# A helical minibinder against the HYR domain of mouse SVEP1

The starting design was a 92-residue minibinder that lay with helices 1 and 3 against the HYR domain of mouse Sushi, von Willebrand factor type A, EGF and pentraxin domain-containing protein 1 (SVEP1). Nothing was measured in the laboratory: all structures and outcomes were computed.

Target sequence: VEPPVIDWCRSPPPIQVVEKEHPASWDEPQFSDNSGAELVITSSHTQGDMFPHGETVVWYTATDPSGNNRTCDIHIVIKG

Starting design: MSAEEMLDELMLNINYLLLIKVLAKRGASPDELEKAYKKVKKEAKKARKEAKNIEPESKNERKILEKRLKKLEKELKKAKKAIKEAKRRASS

The predicted pose of the binder on its target:
Amino acid sequence: VEPPVIDWCRSPPPIQVVEKEHPASWDEPQFSDNSGAELVITSSHTQGDMFPHGETVVWYTATDPSGNNRTCDIHIVIKG
Amino acid sequence: MSAEEMLDELMLNINYLLLIKVLAKRGASPDELEKAYKKVKKEAKKARKEAKNIEPESKNERKILEKRLKKLEKELKKAKKAIKEAKRRASS
């Protein structure tokens, strides 16, 4: 059984603000499984969370029923 | 402009609308938020118009572009509601 495939994993553009923190959203990563099995998606953050200045990595992991997984890293960059 | 550049522009507008919503709930000036909202709405209208001229390089890119356009409209409505509620609270 092959692990999940990443179909879309793209970070949003950097956000340039004077505020110390900023909410962000991003495209939900897209995963698929060649067998068509349902995937369980887990993540480190939630759409719309507040992020501090600097770089934060939001990661998503897709897990198939066999326990194979694949991870996508989304980079949220807030610049001042 | 490229599809990638349009996707980035749309996401920046969406994220700015998220900020407006947060600030409205935190009691920022409704008048200042209205100015910011009108600017983003104008930029969003321009972006939607330009998106009609963009030919995505792939089927997947086209799907993402359409999803971002829908998300932008949704976030515009949410930010407008948040400002309206902030104005009601600021009324005297």
């Amino acid at each position: 059984v092959e692990p999940p495939v990443i179909d879309w994993c793209r970070s949003p553009p950097p956000i340039q603000v004077v505020e110390k923190e900023h909410p962000a959203s991003w495209d939900e990563p897209q995963f698929s499984d060649n067998s068509g099995a349902e995937l369980v998606i887990t993540s480190s953050h939630t759409q719309g969370d507040m992020f501090p200045h600097g770089e934060t990595v939001v990661w998503y992991t897709a897990t198939d029923p066999s326990g194979n997984n694949r991870t996508c890293d989304i980079h949220i960059v807030i610049k001042g | 402009m490229s599809a990638e550049e349009m996707l980035d522009e749309l996401m920046l507008n969406i994220n700015y609308l998220l900020l407006i919503k947060v600030l409205a709930k935190r009691g920022a000036s409704p008048d200042e938020l209205e100015k910011a909202y009108k600017k983003v709405k104008k930029e969003a209208k321009k972006a939607r118009k330009e998106a009609k001229n963009i030919e995505p390089e792939s089927k997947n890119e086209r799907k993402i572009l359409e999803k971002r356009l829908k998300k932008l409209e949704k976030e515009l409505k949410k930010a407008k509601k948040a400002i309206k509620e902030a104005k009601r609270r600021a009324s005297s």

Along helix 1, binder E4 and D8 formed salt bridges with target R10, and binder L7, M11, L12 and N15 covered a surface that included target W8, P13 and I15. Farther along, binder L18, L19 and V22 gathered around target P23. Helix 3 rested on target W8 and D27.

## Helix 3 and the surface around target W8

Trial 1 introduced N60V+I64M. Binder N60 had hydrogen-bonded to the backbone of target D7, and binder I64 had rested on target W8 and D27. With these substitutions, the binder was predicted to bind better, and both were carried forward. V60 now lay against target W8, while M64 kept the old contacts and reached target Q30, which also gained a hydrogen bond from binder K63. Fuller nonpolar cover of the tryptophan ring and its surroundings probably helped, although neither substitution was tested alone.

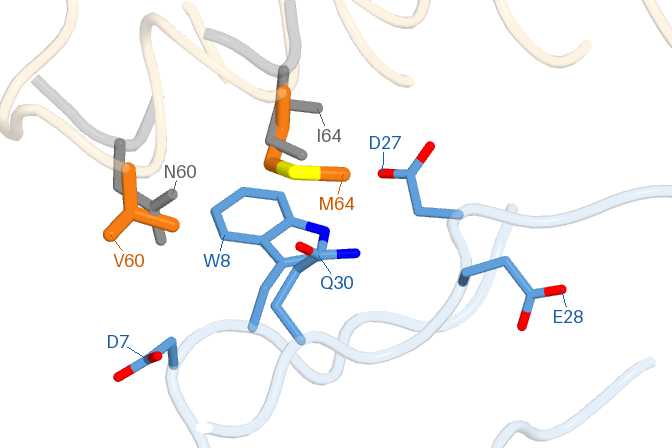
Binder N60V+I64M near target D7, W8, D27 and Q30, with old side chains in gray, new ones in orange and target residues in blue. The close-ups each come from a single predicted structure, whose polar contacts are dashed; the text goes by what most predictions agree on, which may be fewer bonds.

Trial 2 made V60T+M64K+A86K, replacing the two new residues on target W8 and an alanine outside the interface. Modelled binding fell below that of the best design so far, and the set was dropped. T60 and K64 still touched target W8, and K64 hydrogen-bonded to the backbone of target E28, but binder E61 and K63 lost their contacts. Polar groups may have suited this aromatic surface less well.

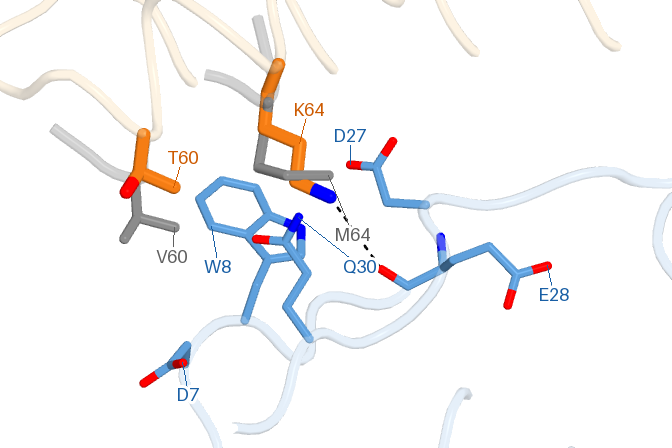
Binder V60T+M64K beside target W8, D27, E28 and Q30.

Trial 3 combined R26Q+K63R+R68K. Binder R26 and R68 had formed salt bridges with target E21 and D27, respectively, and binder K63 had bonded to target Q30. The prediction was a slightly better binder, and all three were kept. K68 preserved its bridge, whereas Q26 had no stable partner and R63 only grazed target Q30. These contacts did not explain the gain, but they suggested that the bridge to target E21 was dispensable.

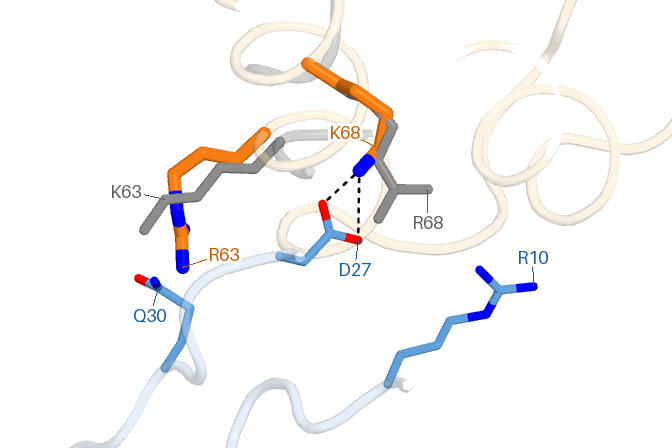
Binder K63R+R68K with target R10, D27 and Q30.

## The patches around target P23 and D27

Trial 4 tested L19T+V22R, where binder L19 had lain against target H22 and P23, and binder V22 against target P23 and M50. With this pair, the binder was expected to bind far worse, and it was set aside. T19 hydrogen-bonded to target H22 and R22 paired with target E19, while binder N15 lost contacts with target A24 and S25. The new polar links, which must compete with water, apparently could not replace nonpolar packing around the proline.

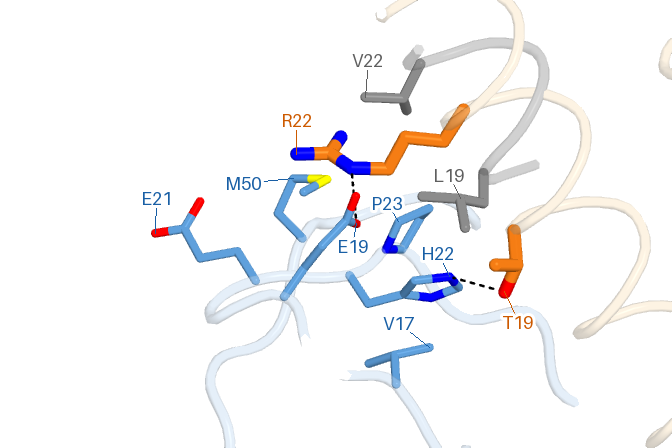
Binder L19T+V22R among target E19, H22, P23 and M50.

Trial 5 made K67G+K68Y. Binder K67 had only brushed target Q30, while binder K68 held the salt bridge to target D27. Computed binding dropped sharply, and neither substitution was retained. The binder could no longer be placed reliably, so no new contacts could be assigned. Loss of the charge pair was a plausible cause, as was a helix loosened by glycine.

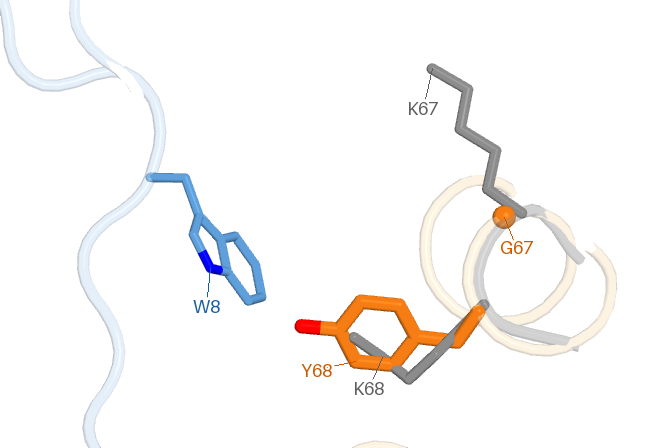
Binder K67G+K68Y near target W8, with the old binder laid onto the new pose.

Trial 6 introduced D8E+L18W+V60G. Binder D8 had engaged target R10 and P13, binder L18 had covered target P23 and A24, and binder V60 had touched target W8. The result was a far worse predicted binder, which was discarded. Its position on the target was uncertain. The bulky tryptophan may not have fitted, and glycine offered no side chain for packing, but the effects could not be separated.

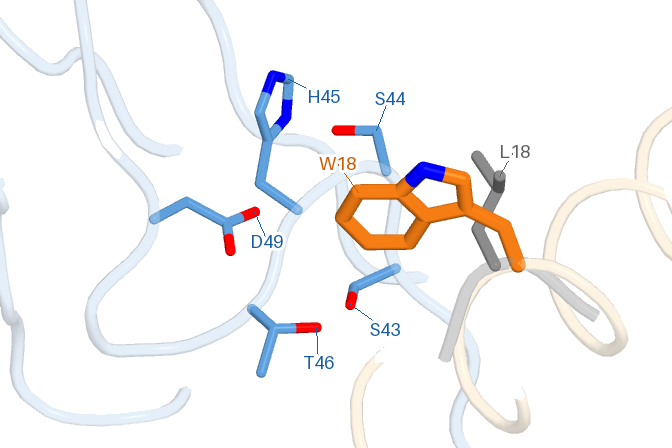
Binder L18W with target S43, S44, H45, T46 and D49, the old binder overlaid on the new pose.

Trial 7 paired L18Q+M64V, replacing the leucine on target P23 and A24 and the methionine spanning target W8, D27 and Q30. So altered, the binder was predicted to bind far worse, and the best design so far stood. Q18 kept target P23 and hydrogen-bonded to target S25 but left target A24, and V64 fell short of target Q30. Reduced nonpolar contact on both helices probably outweighed the added hydrogen bonding.

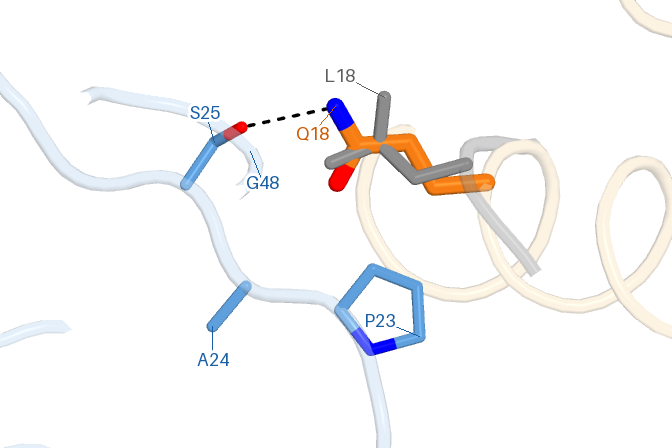
Binder L18Q beside target P23, A24 and S25.

Trial 8 made L19V+R63Q, at the leucine on target H22 and P23 and the arginine that skimmed target Q30. Modelled binding fell steeply, and the pair was dropped. V19 shifted to target V17, Q63 made no lasting contact, and binder L18 came off target P23. Because R63 had contributed little contact, the shorter side chain at 19 was the likelier cause, suggesting that reach mattered there as well as hydrophobicity.

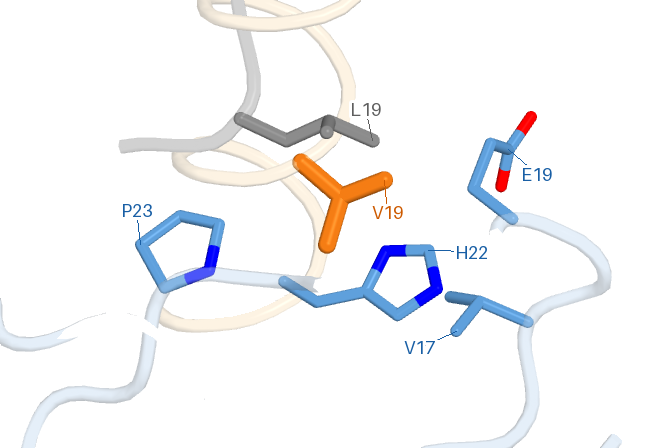
Binder L19V with target V17, E19, H22 and P23.

Trial 9 tested L18I+M64V, again changing the leucine over target P23 and A24 and the methionine that reached target Q30. The prediction was a worse binder, and it was not kept. I18 touched only target P23, V64 again missed target Q30, and binder L19 slipped off target P23. The penalty was smaller than in trial 7, which shared M64V, so position 18 appeared to prefer a nonpolar side chain to glutamine.

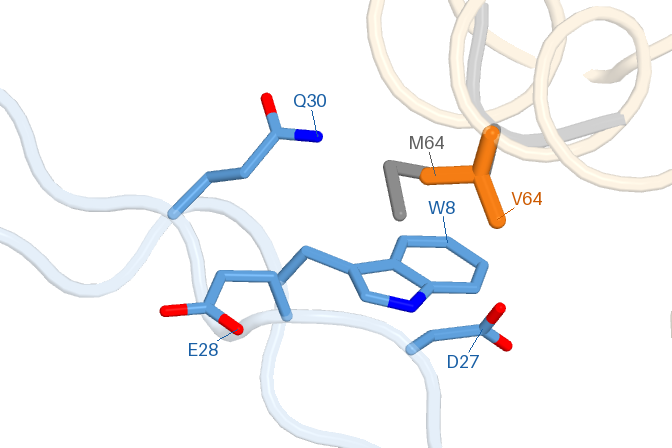
Binder M64V near target W8, D27 and Q30.

## Binder position 64 and the salt bridges

Trial 10 introduced M64L+K68R, at the methionine over target W8, D27 and Q30 and the lysine paired with target D27. With both in place, binding was expected to be far weaker, and neither was retained. R68 kept the salt bridge, but L64 touched only target W8, and binder L7 lost that ring. Since arginine had already served at 68 in earlier designs, the shape of leucine at 64 was the stronger suspect.

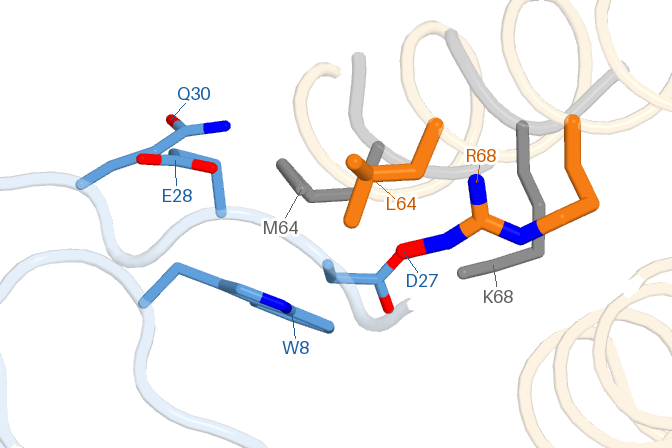
Binder M64L+K68R beside target W8, D27, E28 and Q30.

Trial 11 made D8N+M64L, replacing the same methionine and the aspartate that bridged to target R10 and touched target P13. Computed binding moved far below the best design so far, which remained unchanged. The neutral N8 lost the bridge, L64 missed target D27, and binder M11 and L12 left target P13. A second large loss with M64L suggested that branched leucine fitted poorly, although removing the charge may also have contributed.

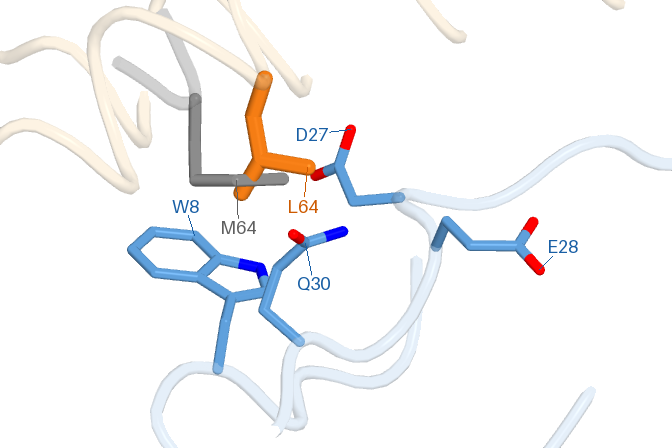
Binder M64L with target W8, D27 and Q30.

## Helix 1 and the region around target W8 and R10

Trial 12 tested Y16P+S29D, in helix 1 and a loop, where neither old residue had a persistent target contact. The prediction was a better binder, and both substitutions were carried forward. Neither new residue engaged the target. Binder E4 gained a salt bridge to target R10, while binder M11 and L12 lost some packing, so the contacts gave no clear explanation. Proline often bends a helix and might have adjusted how this one sat, but its effect was not isolated.

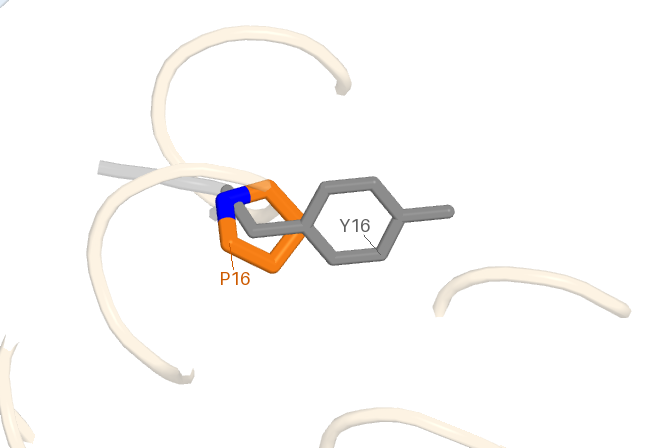
Binder Y16P, with no target residue close enough to be drawn.

Trial 13 combined E9R+V60I+M64I. Binder E9 had no regular partner, binder V60 touched target W8, and binder M64 spanned target W8, D27 and Q30. With this set, the binder was predicted to bind worse, and it was dropped. R9 stayed off the target, I64 kept the methionine's partners, and I60 spread onto target D7 and Q30. The broader contact did not account for the loss, unless it reflected crowding.

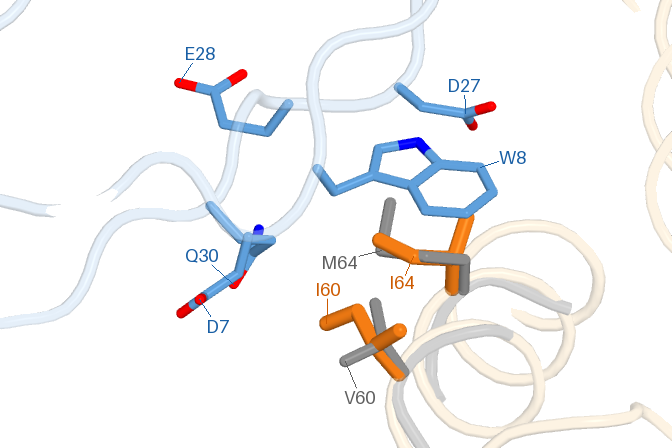
Binder V60I+M64I near target D7, W8, D27 and Q30.

Trial 14 made E4W+N15L+L19Q, whose old residues had engaged target R10, I15 and H22, respectively. Modelled binding declined greatly, and none was kept. W4 lay against target W8 and R10 without a salt bridge, L15 added target A24, and Q19 hydrogen-bonded to target E19. Binder V22, however, lost target P23 and M50. The missing charge pair and the loosened nonpolar patch were both plausible causes.

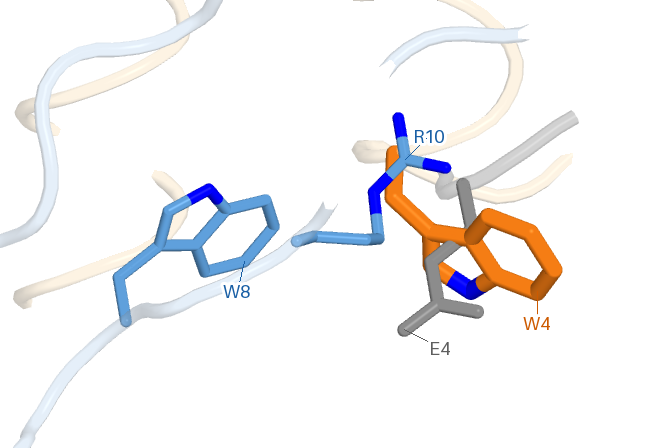
Binder E4W beside target W8 and R10.

Trial 15 applied V60I+M64I alone, replacing the valine and methionine on target W8. This gave a worse predicted binder, and the best design so far stood. Both isoleucines made the same contacts as in trial 13. The matching outcome implied that this pair, rather than E9R, had caused the earlier decline.

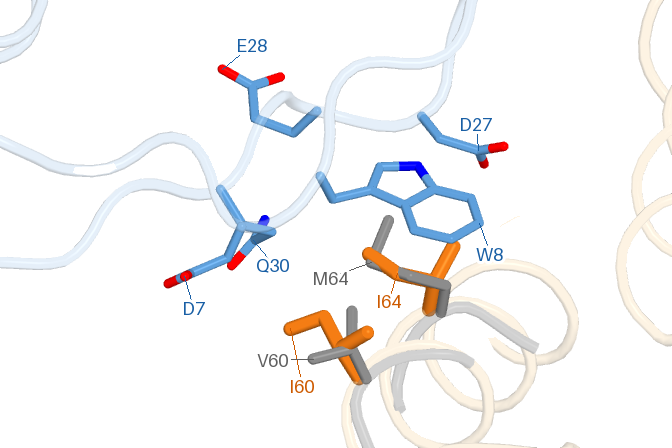
Binder V60I+M64I with target D7, W8, D27, E28 and Q30.

Trial 16 tested E9R+M64I, changing the unpartnered glutamate and the methionine on target W8, D27 and Q30. With this pair, the binder was expected to bind about equally well, and it was not adopted. I64 retained those partners, and R9 found none. Isoleucine therefore seemed acceptable at 64, and comparison with trial 13 pointed to V60I as the liability, perhaps because it was too large alongside I64.

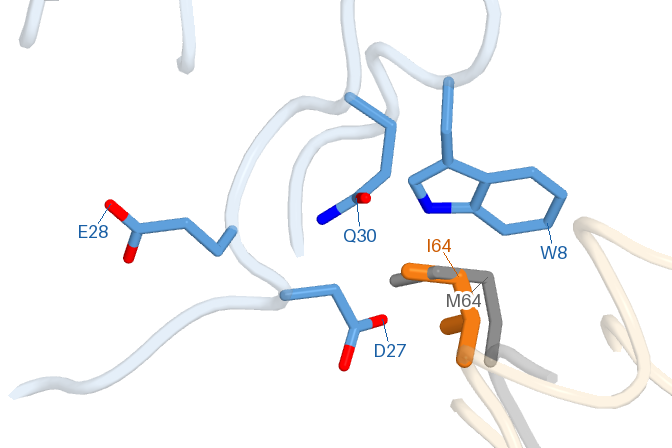
Binder M64I near target W8, D27 and Q30.

Trial 17 introduced M64I+K68Q, at the same methionine and the lysine bridging to target D27. Computed binding fell sharply, and the pair was discarded. No dependable arrangement of the complex emerged. Since M64I had been tolerated in trial 16, loss of the positive charge at 68 was the likely cause, consistent with trial 5.

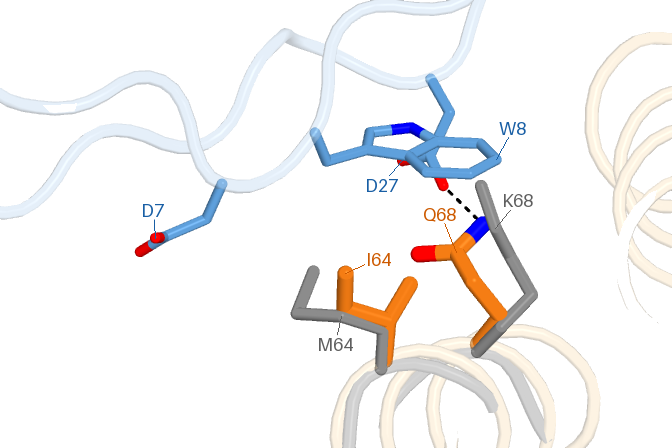
Binder M64I+K68Q with target D7, W8 and D27, the old binder superimposed on the new pose.

Trial 18 made E4Y+L19Q, replacing the glutamate paired with target R10 and the leucine on target H22. The prediction was a far worse binder, which was not kept. Y4 touched target W8 and R10 and preserved the backbone hydrogen bond, but not the salt bridge. Q19 still met target H22, while binder V22 left target P23. As in trial 14, either the lost charge or the polar residue at 19 could have been responsible.

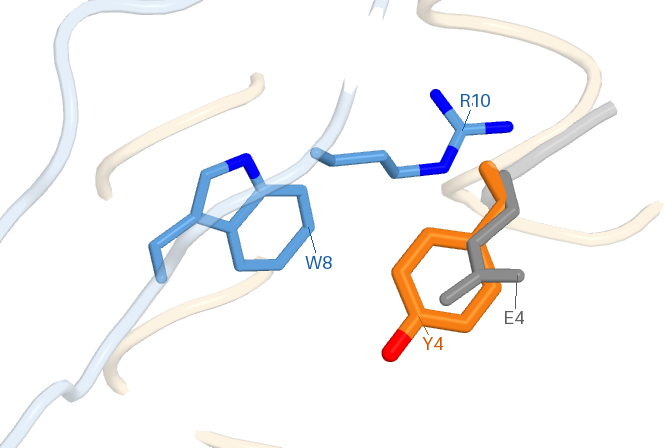
Binder E4Y beside target W8 and R10.

## The whole interface

The best design overall came from trial 12 and carried Y16P+R26Q+S29D+N60V+K63R+I64M+R68K. It was predicted to bind far better than the starting design, with a confidently modelled interface.

Final design: MSAEEMLDELMLNINPLLLIKVLAKQGADPDELEKAYKKVKKEAKKARKEAKNIEPESKVERRMLEKKLKKLEKELKKAKKAIKEAKRRASS

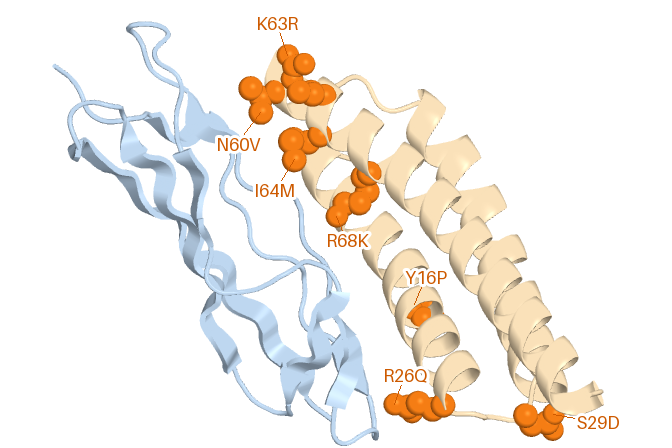
The final complex, with the target in pale blue, the binder in pale orange and side chains that differ from the start as orange spheres.

The predictions favored closely fitted nonpolar side chains on two target patches, although substitutions always came in groups and single-position preferences remained inferences. Around target W8, binder L7, V60, E61 and M64 supplied the packing. Compact valine was preferred at 60, and methionine or isoleucine at 64. Around target H22, P23, A24 and M50, the preference was for binder leucines at 18 and 19 and valine at 22. Between the patches, binder M11 and N15 rested on target P13 and I15.

The predictions also favored complementary charges: a positive residue at binder 68 facing target D27 and, less certainly, acidic residues at binder 4 and 8 facing target R10. They weighed against removing these charges, placing glycine or isoleucine at 60, using leucine, valine or lysine at 64, and shortening or adding polarity to the side chains around target P23, even where new hydrogen bonds formed.